The target is an antibiotic biosynthesis monooxygenase from Hyphomicrobiales.

Target sequence: MAIKVVVQFKALKDRQEAFEAIMHSVSADLPGVSGCQGVEVLKDLDDACRFTLVESWENEAIHKAHIDGLIADGTWAMISGHLAEDPVSGYFQTL

Starting antibody Fv, numbered sequentially along each chain: VH: QVQLVESGGGVVRPGRSLRLSCAASGFPFKKVEMNWVRQAPGKGLEWVAYISVGSSSIYYRDSVKGRFTISRDDSKNTLYLQMNSLRTEDTAVYYCARFGVPLTPDPEVAEKAYVWGLGTTVTVSS VL: DIVMTQSPLSLSVTPGEPASISCRSSQSLEELGLDLLVDWYLQKPGHSPQLLIYLVSNRFSGVPDRFSGSGSGTEYTLKISRVEAEDVGVYYCMQNDFSTYTFGQGTKLEIK

Folding the sequences together gives this model.
């Protein structure tokens, strides 16, 4: 059963440009990752450090495995080093 | 297939200009940042210039600032380097490249994130 | 700007023996928040560079497990546990930062 993942990020001010580059890479490449069905990467109109991702995945287990892979290879630690706050995320079903 | 192909190199005298082109295919060019890297004969790799998505951020190595201009035409999937006031020390093979962020070790995705062109040769001599 | 300094600049290695290449940054990458953004490339004779190691220690797809990377702070290392003839070429570290990308000078590896 297909699901949505909604993730909210707040980048550090002095890393905003680097984080935006990371977000462009996500927008370009995440759709090619096995089990990903698409992504929209949104930048807040009032706060350039705030980003929201709306991702589509085949199921929750596949998304969790993707995140585990990012943790294992250090990519998640690298991304997290650009953040002012812990990400806020959740799994959703389209109505 | 992912591909970057440079063109526009040649032999020119000091003080002249050249415009390099880099044709991209096999990945969503307008969604990624792009770079020029050069390599003088028998020497190492040297980053030259960077352009972000939408051309909102542009950076150059100090030695080319004011002489070189990086640009992109997203409708043509093409990266450019306008090189003015060329000097003998600009003699090199010029590569266009994408230095992306790893999201997975899967080669189909990873090969789009780390792409180098074949290079085009610029020779500046009297 | 960050300067990446490689050593040695040249290696001549007997096949089957190990090799080690270091890359030193002019500033602590940890203090700059860039300590994971070090990659290693191999440029074989006549070819464009190819990625070997990303994020300090991760082998790129298709790279043999005899290649490994490590490091932190100012010191980053590429090791080849058992050099083979196909490993001939020039090895580069690359640092990605916010305003520039910086390559080390390169280390030429040859077979004795």
């Amino acid at each position: 059963m297909a699901i949505k993942v909604v993730v909210q990020f707040k980048a550090l001010k002095d890393r905003q440009e680097a984080f935006e580059a990371i977000m462009h890479s996500v927008s370009a490449d995440l759709p090619g990752v096995s089990g990903c069905q698409g992504v929209e990467v949104l930048k807040d109109l009032d706060d350039a450090c705030r980003f929201t991702l709306v991702e589509s995945w085949e199921n929750e287990a596949i998304h969790k495995a993707h995140i585990d892979g990012l943790i294992a290879d250090g990519t998640w630690a690298m991304i997290s080093g650009h953040l002012a706050e812990d990400p806020v995320s959740g799994y959703f079903q389209t109505l | 297939q992912v591909q970057l192909v440079e063109s526009g190199g040649g032999v020119v005298r000091p003080g002249r200009s050249l415009r390099l082109s880099c044709a991209a295919s096999g990945f969503p060019f307008k969604k990624v940042e792009m770079n020029w890297v050069r390599q003088a004969p028998g020497k190492g790799l040297e980053w030259v210039a960077y352009i972000s998505v939408g051309s909102s951020s542009i950076y150059y190595r100090d030695s080319v600032k004011g002489r070189f201009t990086i640009s992109r035409d997203d409708s043509k999937n093409t990266l450019y380097l306008q090189m003015n006031s060329l000097r003998t020390e600009d003699t090199a093979v010029y590569y266009c490249a994408r230095f992306g962020v790893p999201l997975t070790p899967d080669p189909e995705v990873a090969e789009k994130a780390y792409v180098w062109g074949l290079g085009t040769t610029v020779t500046v001599s009297s | 700007d960050i300067v990446m300094t490689q050593s040695p600049l040249s290696l001549s290695v007997t096949p089957g023996e190990p090799a080690s290449i270091s890359c030193r940054s002019s500033q602590s990458l940890e203090e700059l928040g860039l300590d994971l953004l070090v990659d290693w490339y191999l440029q074989k004779p006549g070819h464009s560079p190819q990625l070997l190691i990303y994020l300090v220690s991760n082998r790129f797809s298709g790279v043999p497990d005899r290649f490994s990377g490590s490091g932190s702070g100012t010191e980053y290392t590429l090791k080849i546990s058992r050099v083979e003839a196909e490993d001939v070429g020039v090895y580069y570290c690359m640092q990605n930062d916010f305003s520039t990308y910086t390559f080390g000078q390169g280390t030429k590896l040859e077979i004795k």

All the structures and effects on binding described here are computed by a structure prediction model, and none is measured in a laboratory.

Round 1: What does VH L103→D + V109→I do? Both positions lie in CDR-H3, where L103 rests against the target's V26, D29 and L30, and V109 against its G32 and V33.

Prediction: Computed binding goes down sharply, and the starting design remains the parent sequence. The model cannot place the variant reliably. A likely cause is that aspartate brings a negative charge to a largely nonpolar patch, right beside target D29, but the two mutations cannot be judged separately.

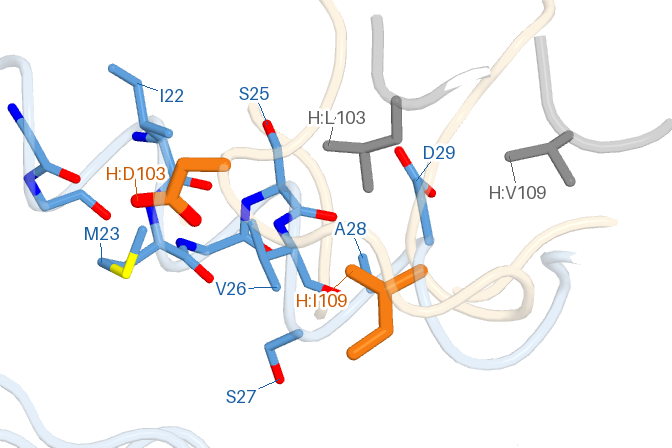
VH L103→D + V109→I laid onto the parent's pose near target V26 and D29, with old side chains gray, new ones orange and target residues blue. In every panel, a dashed line is a polar contact in that particular model; the text goes by what most predictions agree on, which may be fewer bonds.

Round 2: In CDR-H1, VH K31 leans on target A28. How does K31→Y fare?

Prediction: It ranks far worse than the parent sequence and is dropped. There is no trustworthy pose to inspect, though a rigid aromatic ring may fit poorly where a flexible lysine lies along the target helix.

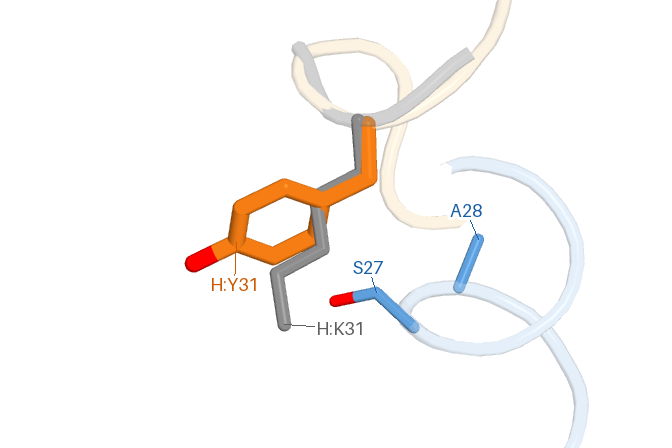
VH K31→Y laid onto the parent's pose, beside target S27 and A28.

Round 3: What about VH A113→N, at a CDR-H3 position that only grazes target D29?

Prediction: The mutation is predicted to weaken binding and is not kept. Asparagine grazes D29 too, so the contacts leave the result unexplained.

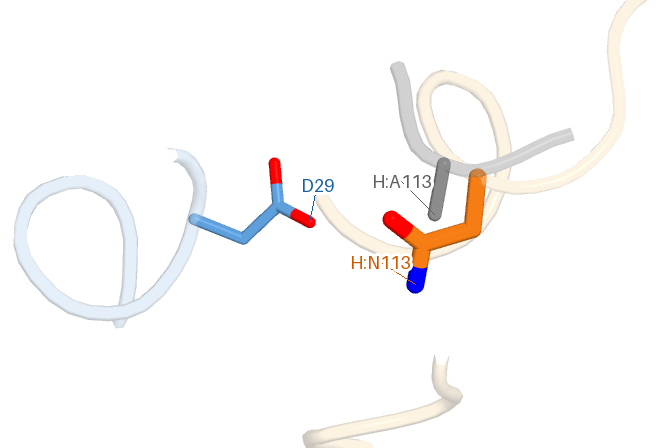
VH A113→N near target D29.

Round 4: VH S57, in CDR-H2, forms a hydrogen bond with target E17. What happens with S57→N?

Prediction: Computed binding goes up, and N57 enters the parent sequence. Asparagine lies against E17 without the serine's hydrogen bond. Its larger polar side chain may fit the glutamate better, though the contacts alone do not show why the trade pays.

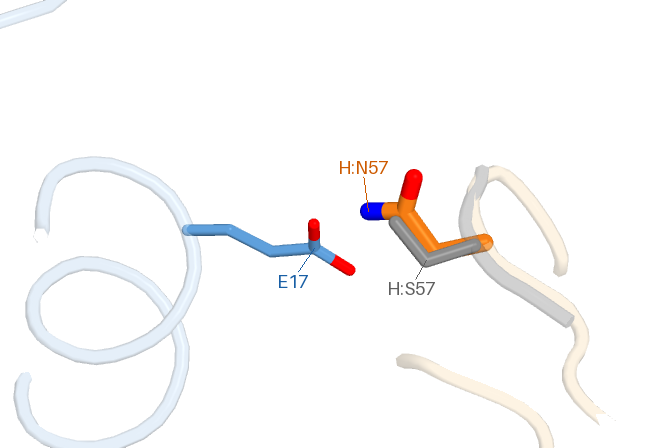
VH S57→N beside target E17.

Round 5: How does VH N57→V + VL L55→D compare? N57 touches target E17, while L55, in CDR-L2, sits against target T75 and M78.

Prediction: This is a large predicted loss, and the parent sequence stands. No dependable pose emerges. Valine removes a polar group beside target E17, and aspartate puts a charge against a mostly nonpolar surface near target D73. Either could be responsible.

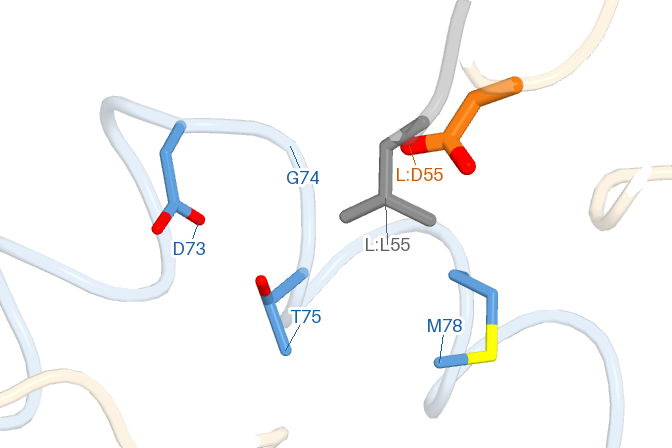
VL L55→D, one of the paired mutations, with target D73, T75 and M78.

Round 6: What if VL L55→Q alone replaces the leucine that meets target T75 and M78?

Prediction: The variant ranks worse and is set aside. Glutamine only brushes T75, and the antibody shifts. VH V101 loses its packing with target S25, and VH L103 trades target D29 and L30 for I22. VH P105 now reaches target G69, and VL F98 reaches target A21. The nonpolar leucine may therefore help seat the whole Fv.

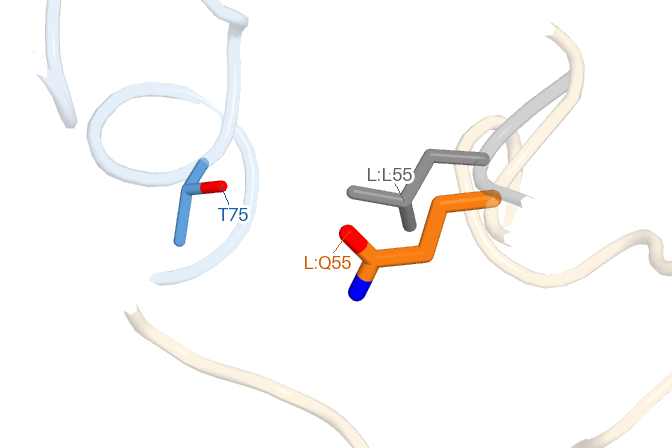
VL L55→Q beside target T75, with the parent laid onto the new pose.

Round 7: How does VL L55→H do in that same spot against target T75 and M78?

Prediction: Histidine is also predicted to diminish binding, so leucine stays. The ring hardly reaches T75, and the pose moves again. VH V101 lets go of target S25, while VH L103 leaves target V26 and D29 for I22, S25 and T75. Two different polar replacements behave alike, suggesting that the site prefers an aliphatic side chain.

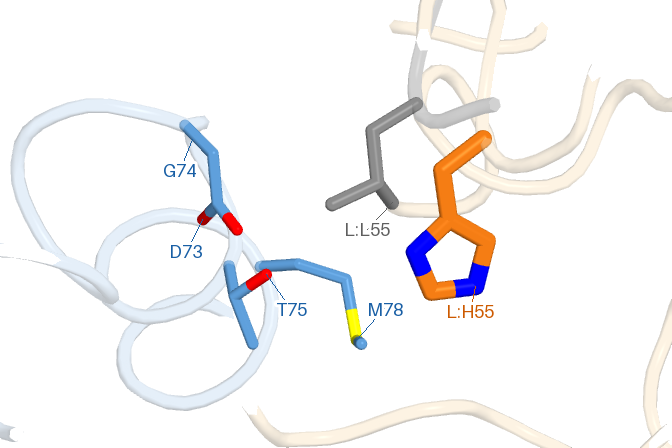
VL L55→H with target D73, G74, T75 and M78.

Round 8: VH V53, in CDR-H2, lies against target H24. What comes of V53→T?

Prediction: Computed binding goes down steeply, and the parent sequence keeps valine. Threonine still touches H24, so no missing contact accounts for the drop. It has nearly the same shape, with a hydroxyl replacing a methyl, and that hydroxyl may be costly to shield from water.

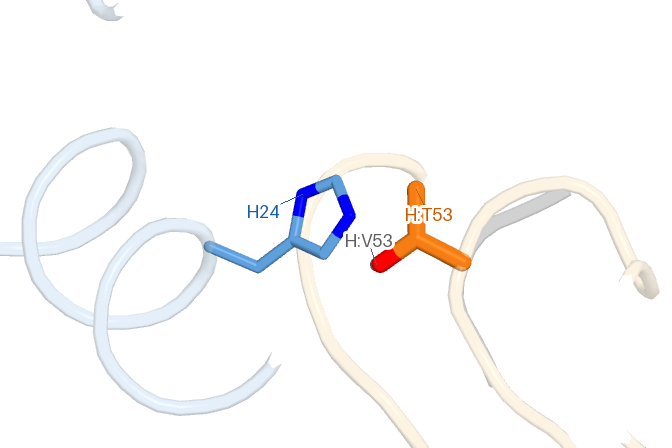
VH V53→T against target H24.

Round 9: VH E33→D shortens an acidic CDR-H1 side chain that touches target A21. Does one carbon matter?

Prediction: The mutation is predicted to strengthen binding and joins the parent sequence. Aspartate nestles against target H24 and forms a hydrogen bond with it. The charge is unchanged, so the gain probably comes from holding the carboxylate at a better distance from the histidine.

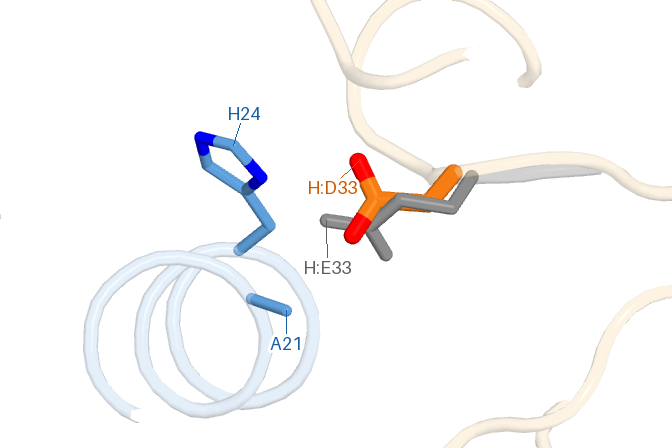
VH E33→D with target A21 and H24.

Round 10: What follows from VH P28→D + D33→P? In CDR-H1, P28 rests on target A28, and D33 makes the hydrogen bond to target H24.

Prediction: The pair ranks worse and is discarded. Neither new residue keeps a steady hold on the target, and VH R98 and the backbone of VH V101 lose hydrogen bonds to target S25. Disturbing CDR-H1 may loosen CDR-H3 as well, though each mutation's share is unknown.

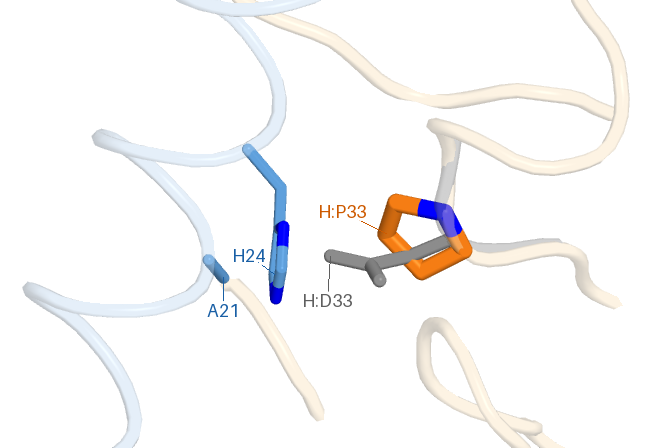
VH D33→P, one of the paired mutations, near target A21 and H24.

Round 11: VH D33 engages target H24, and VH N57 meets target E17. Where does D33→S + N57→S land?

Prediction: The result is a predicted loss, leaving the parent sequence unchanged. S57 recovers its hydrogen bond to E17, but S33 makes no lasting contact. This fits the earlier gains from D33 and N57, without showing which matters more.

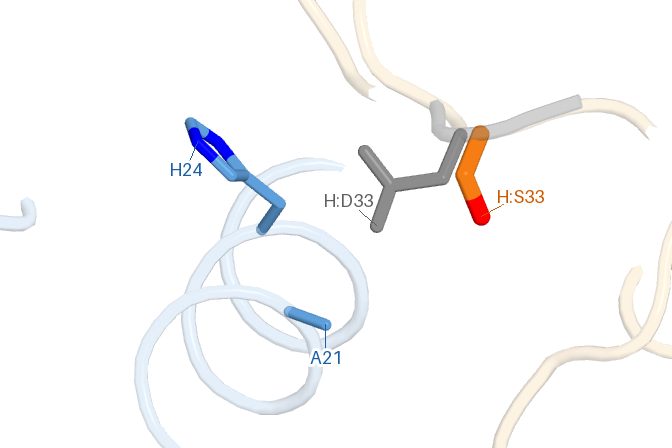
VH D33→S, one of the paired mutations, near target A21 and H24.

Round 12: What does VH A113→G do, taking the methyl from an alanine that just skims target D29?

Prediction: Computed binding goes down, and alanine is retained. Glycine skims D29 as well, while the hydrogen bond from VH R98 to target S25 disappears. Since both a larger and a smaller residue rank worse, alanine may be the size that best supports the base of CDR-H3.

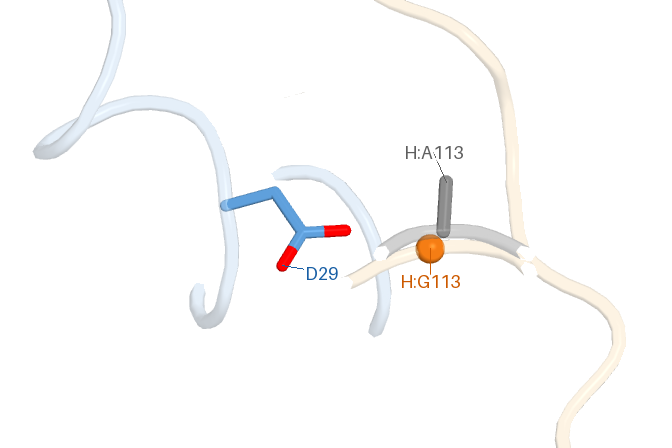
VH A113→G near target D29.

Round 13: In CDR-L3, VL F98 fits against target A18, I22 and M78. How does F98→M compare?

Prediction: Computed binding is about the same, and the parent sequence keeps phenylalanine. Methionine covers the same residues, suggesting that nonpolar bulk matters more than an aromatic ring. Hydrogen bonds from VH R98 to target S25 and from VL Y54 to target D73 vanish at no evident net cost.

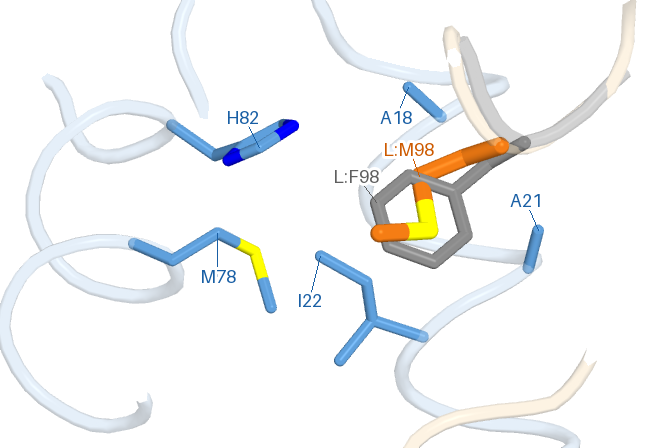
VL F98→M among target A18, I22 and M78.

Round 14: What is the effect of VH P102→I + VL S99→I? P102, in CDR-H3, lightly brushes target T75, and S99, in CDR-L3, has no stable target contact.

Prediction: Together they are predicted to boost binding, and both enter the parent sequence. VL I99 settles against target E17 and A18, while VH I102 only grazes target L70, D73 and T75. The backbone of VL L32 gains a hydrogen bond to target R15, which loses its salt bridge with VL D97. VL Y54 also loses its hydrogen bond to target D73, and VL L55 its contact with target M78. The added packing at I99 is a plausible reason for the gain, but neither mutation is tested alone.

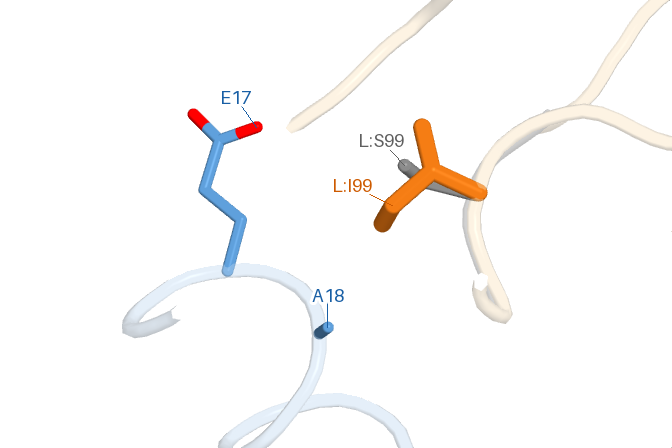
VL S99→I, one of the paired mutations, beside target E17 and A18.

Round 15: VL L36, in CDR-L1, touches target A77 and M78. What happens with L36→D?

Prediction: The variant ranks roughly level with the parent sequence and is not adopted. Aspartate makes no consistent contact with the target, so the leucine's packing appears dispensable.

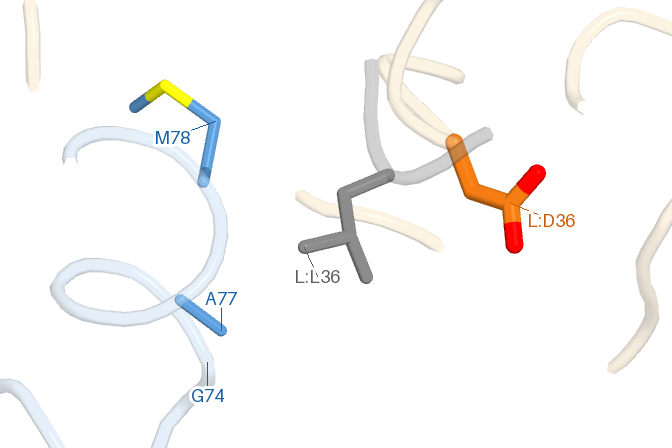
VL L36→D near target G74, A77 and M78.

The best design overall is the one from round 14, carrying VH E33→D + S57→N + P102→I and VL S99→I. It ranks far better than the start, and its interface is predicted with confidence.

Final sequence: VH: QVQLVESGGGVVRPGRSLRLSCAASGFPFKKVDMNWVRQAPGKGLEWVAYISVGSSNIYYRDSVKGRFTISRDDSKNTLYLQMNSLRTEDTAVYYCARFGVILTPDPEVAEKAYVWGLGTTVTVSS VL: DIVMTQSPLSLSVTPGEPASISCRSSQSLEELGLDLLVDWYLQKPGHSPQLLIYLVSNRFSGVPDRFSGSGSGTEYTLKISRVEAEDVGVYYCMQNDFITYTFGQGTKLEIK

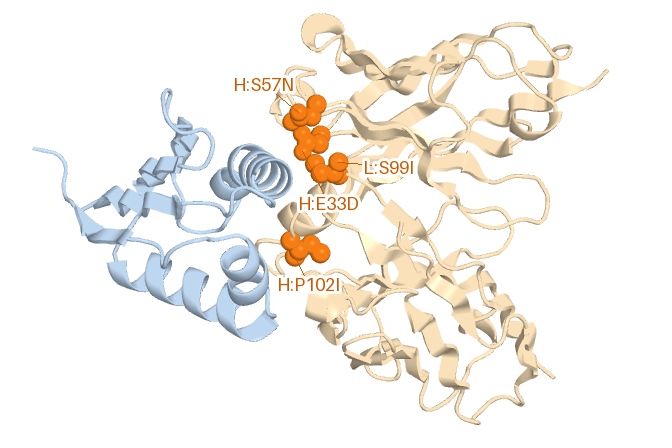
The final complex, with the target pale blue, the antibody pale orange and side chains that differ from the start as orange spheres.

So what does this target want from a binder? The predictions favor nonpolar side chains along its helices: VH V101 on target I22, S25 and M78, VH L103 on target V26, D29 and L30, and VH V109 on target G32 and V33. Single mutations make the clearest case for VH V53 against target H24 and VL L55 against target T75. VL 98 accepts phenylalanine or methionine, and isoleucines at VH 102 and VL 99 are favored as a pair.

Among polar contacts, the predictions favor a short acid at VH 33 for target H24, and asparagine over serine at VH 57 for target E17. The modelled interface also keeps a hydrogen bond from VH Y59 to target E17 and a salt bridge from VH R98 to target D29, though neither antibody residue is varied.

The predictions argue against polar replacements at VH 53 and VL 55, tyrosine at VH 31, and asparagine or glycine in place of VH A113. Aspartate at VH 103 is probably best avoided too, although that evidence comes only from a paired mutation.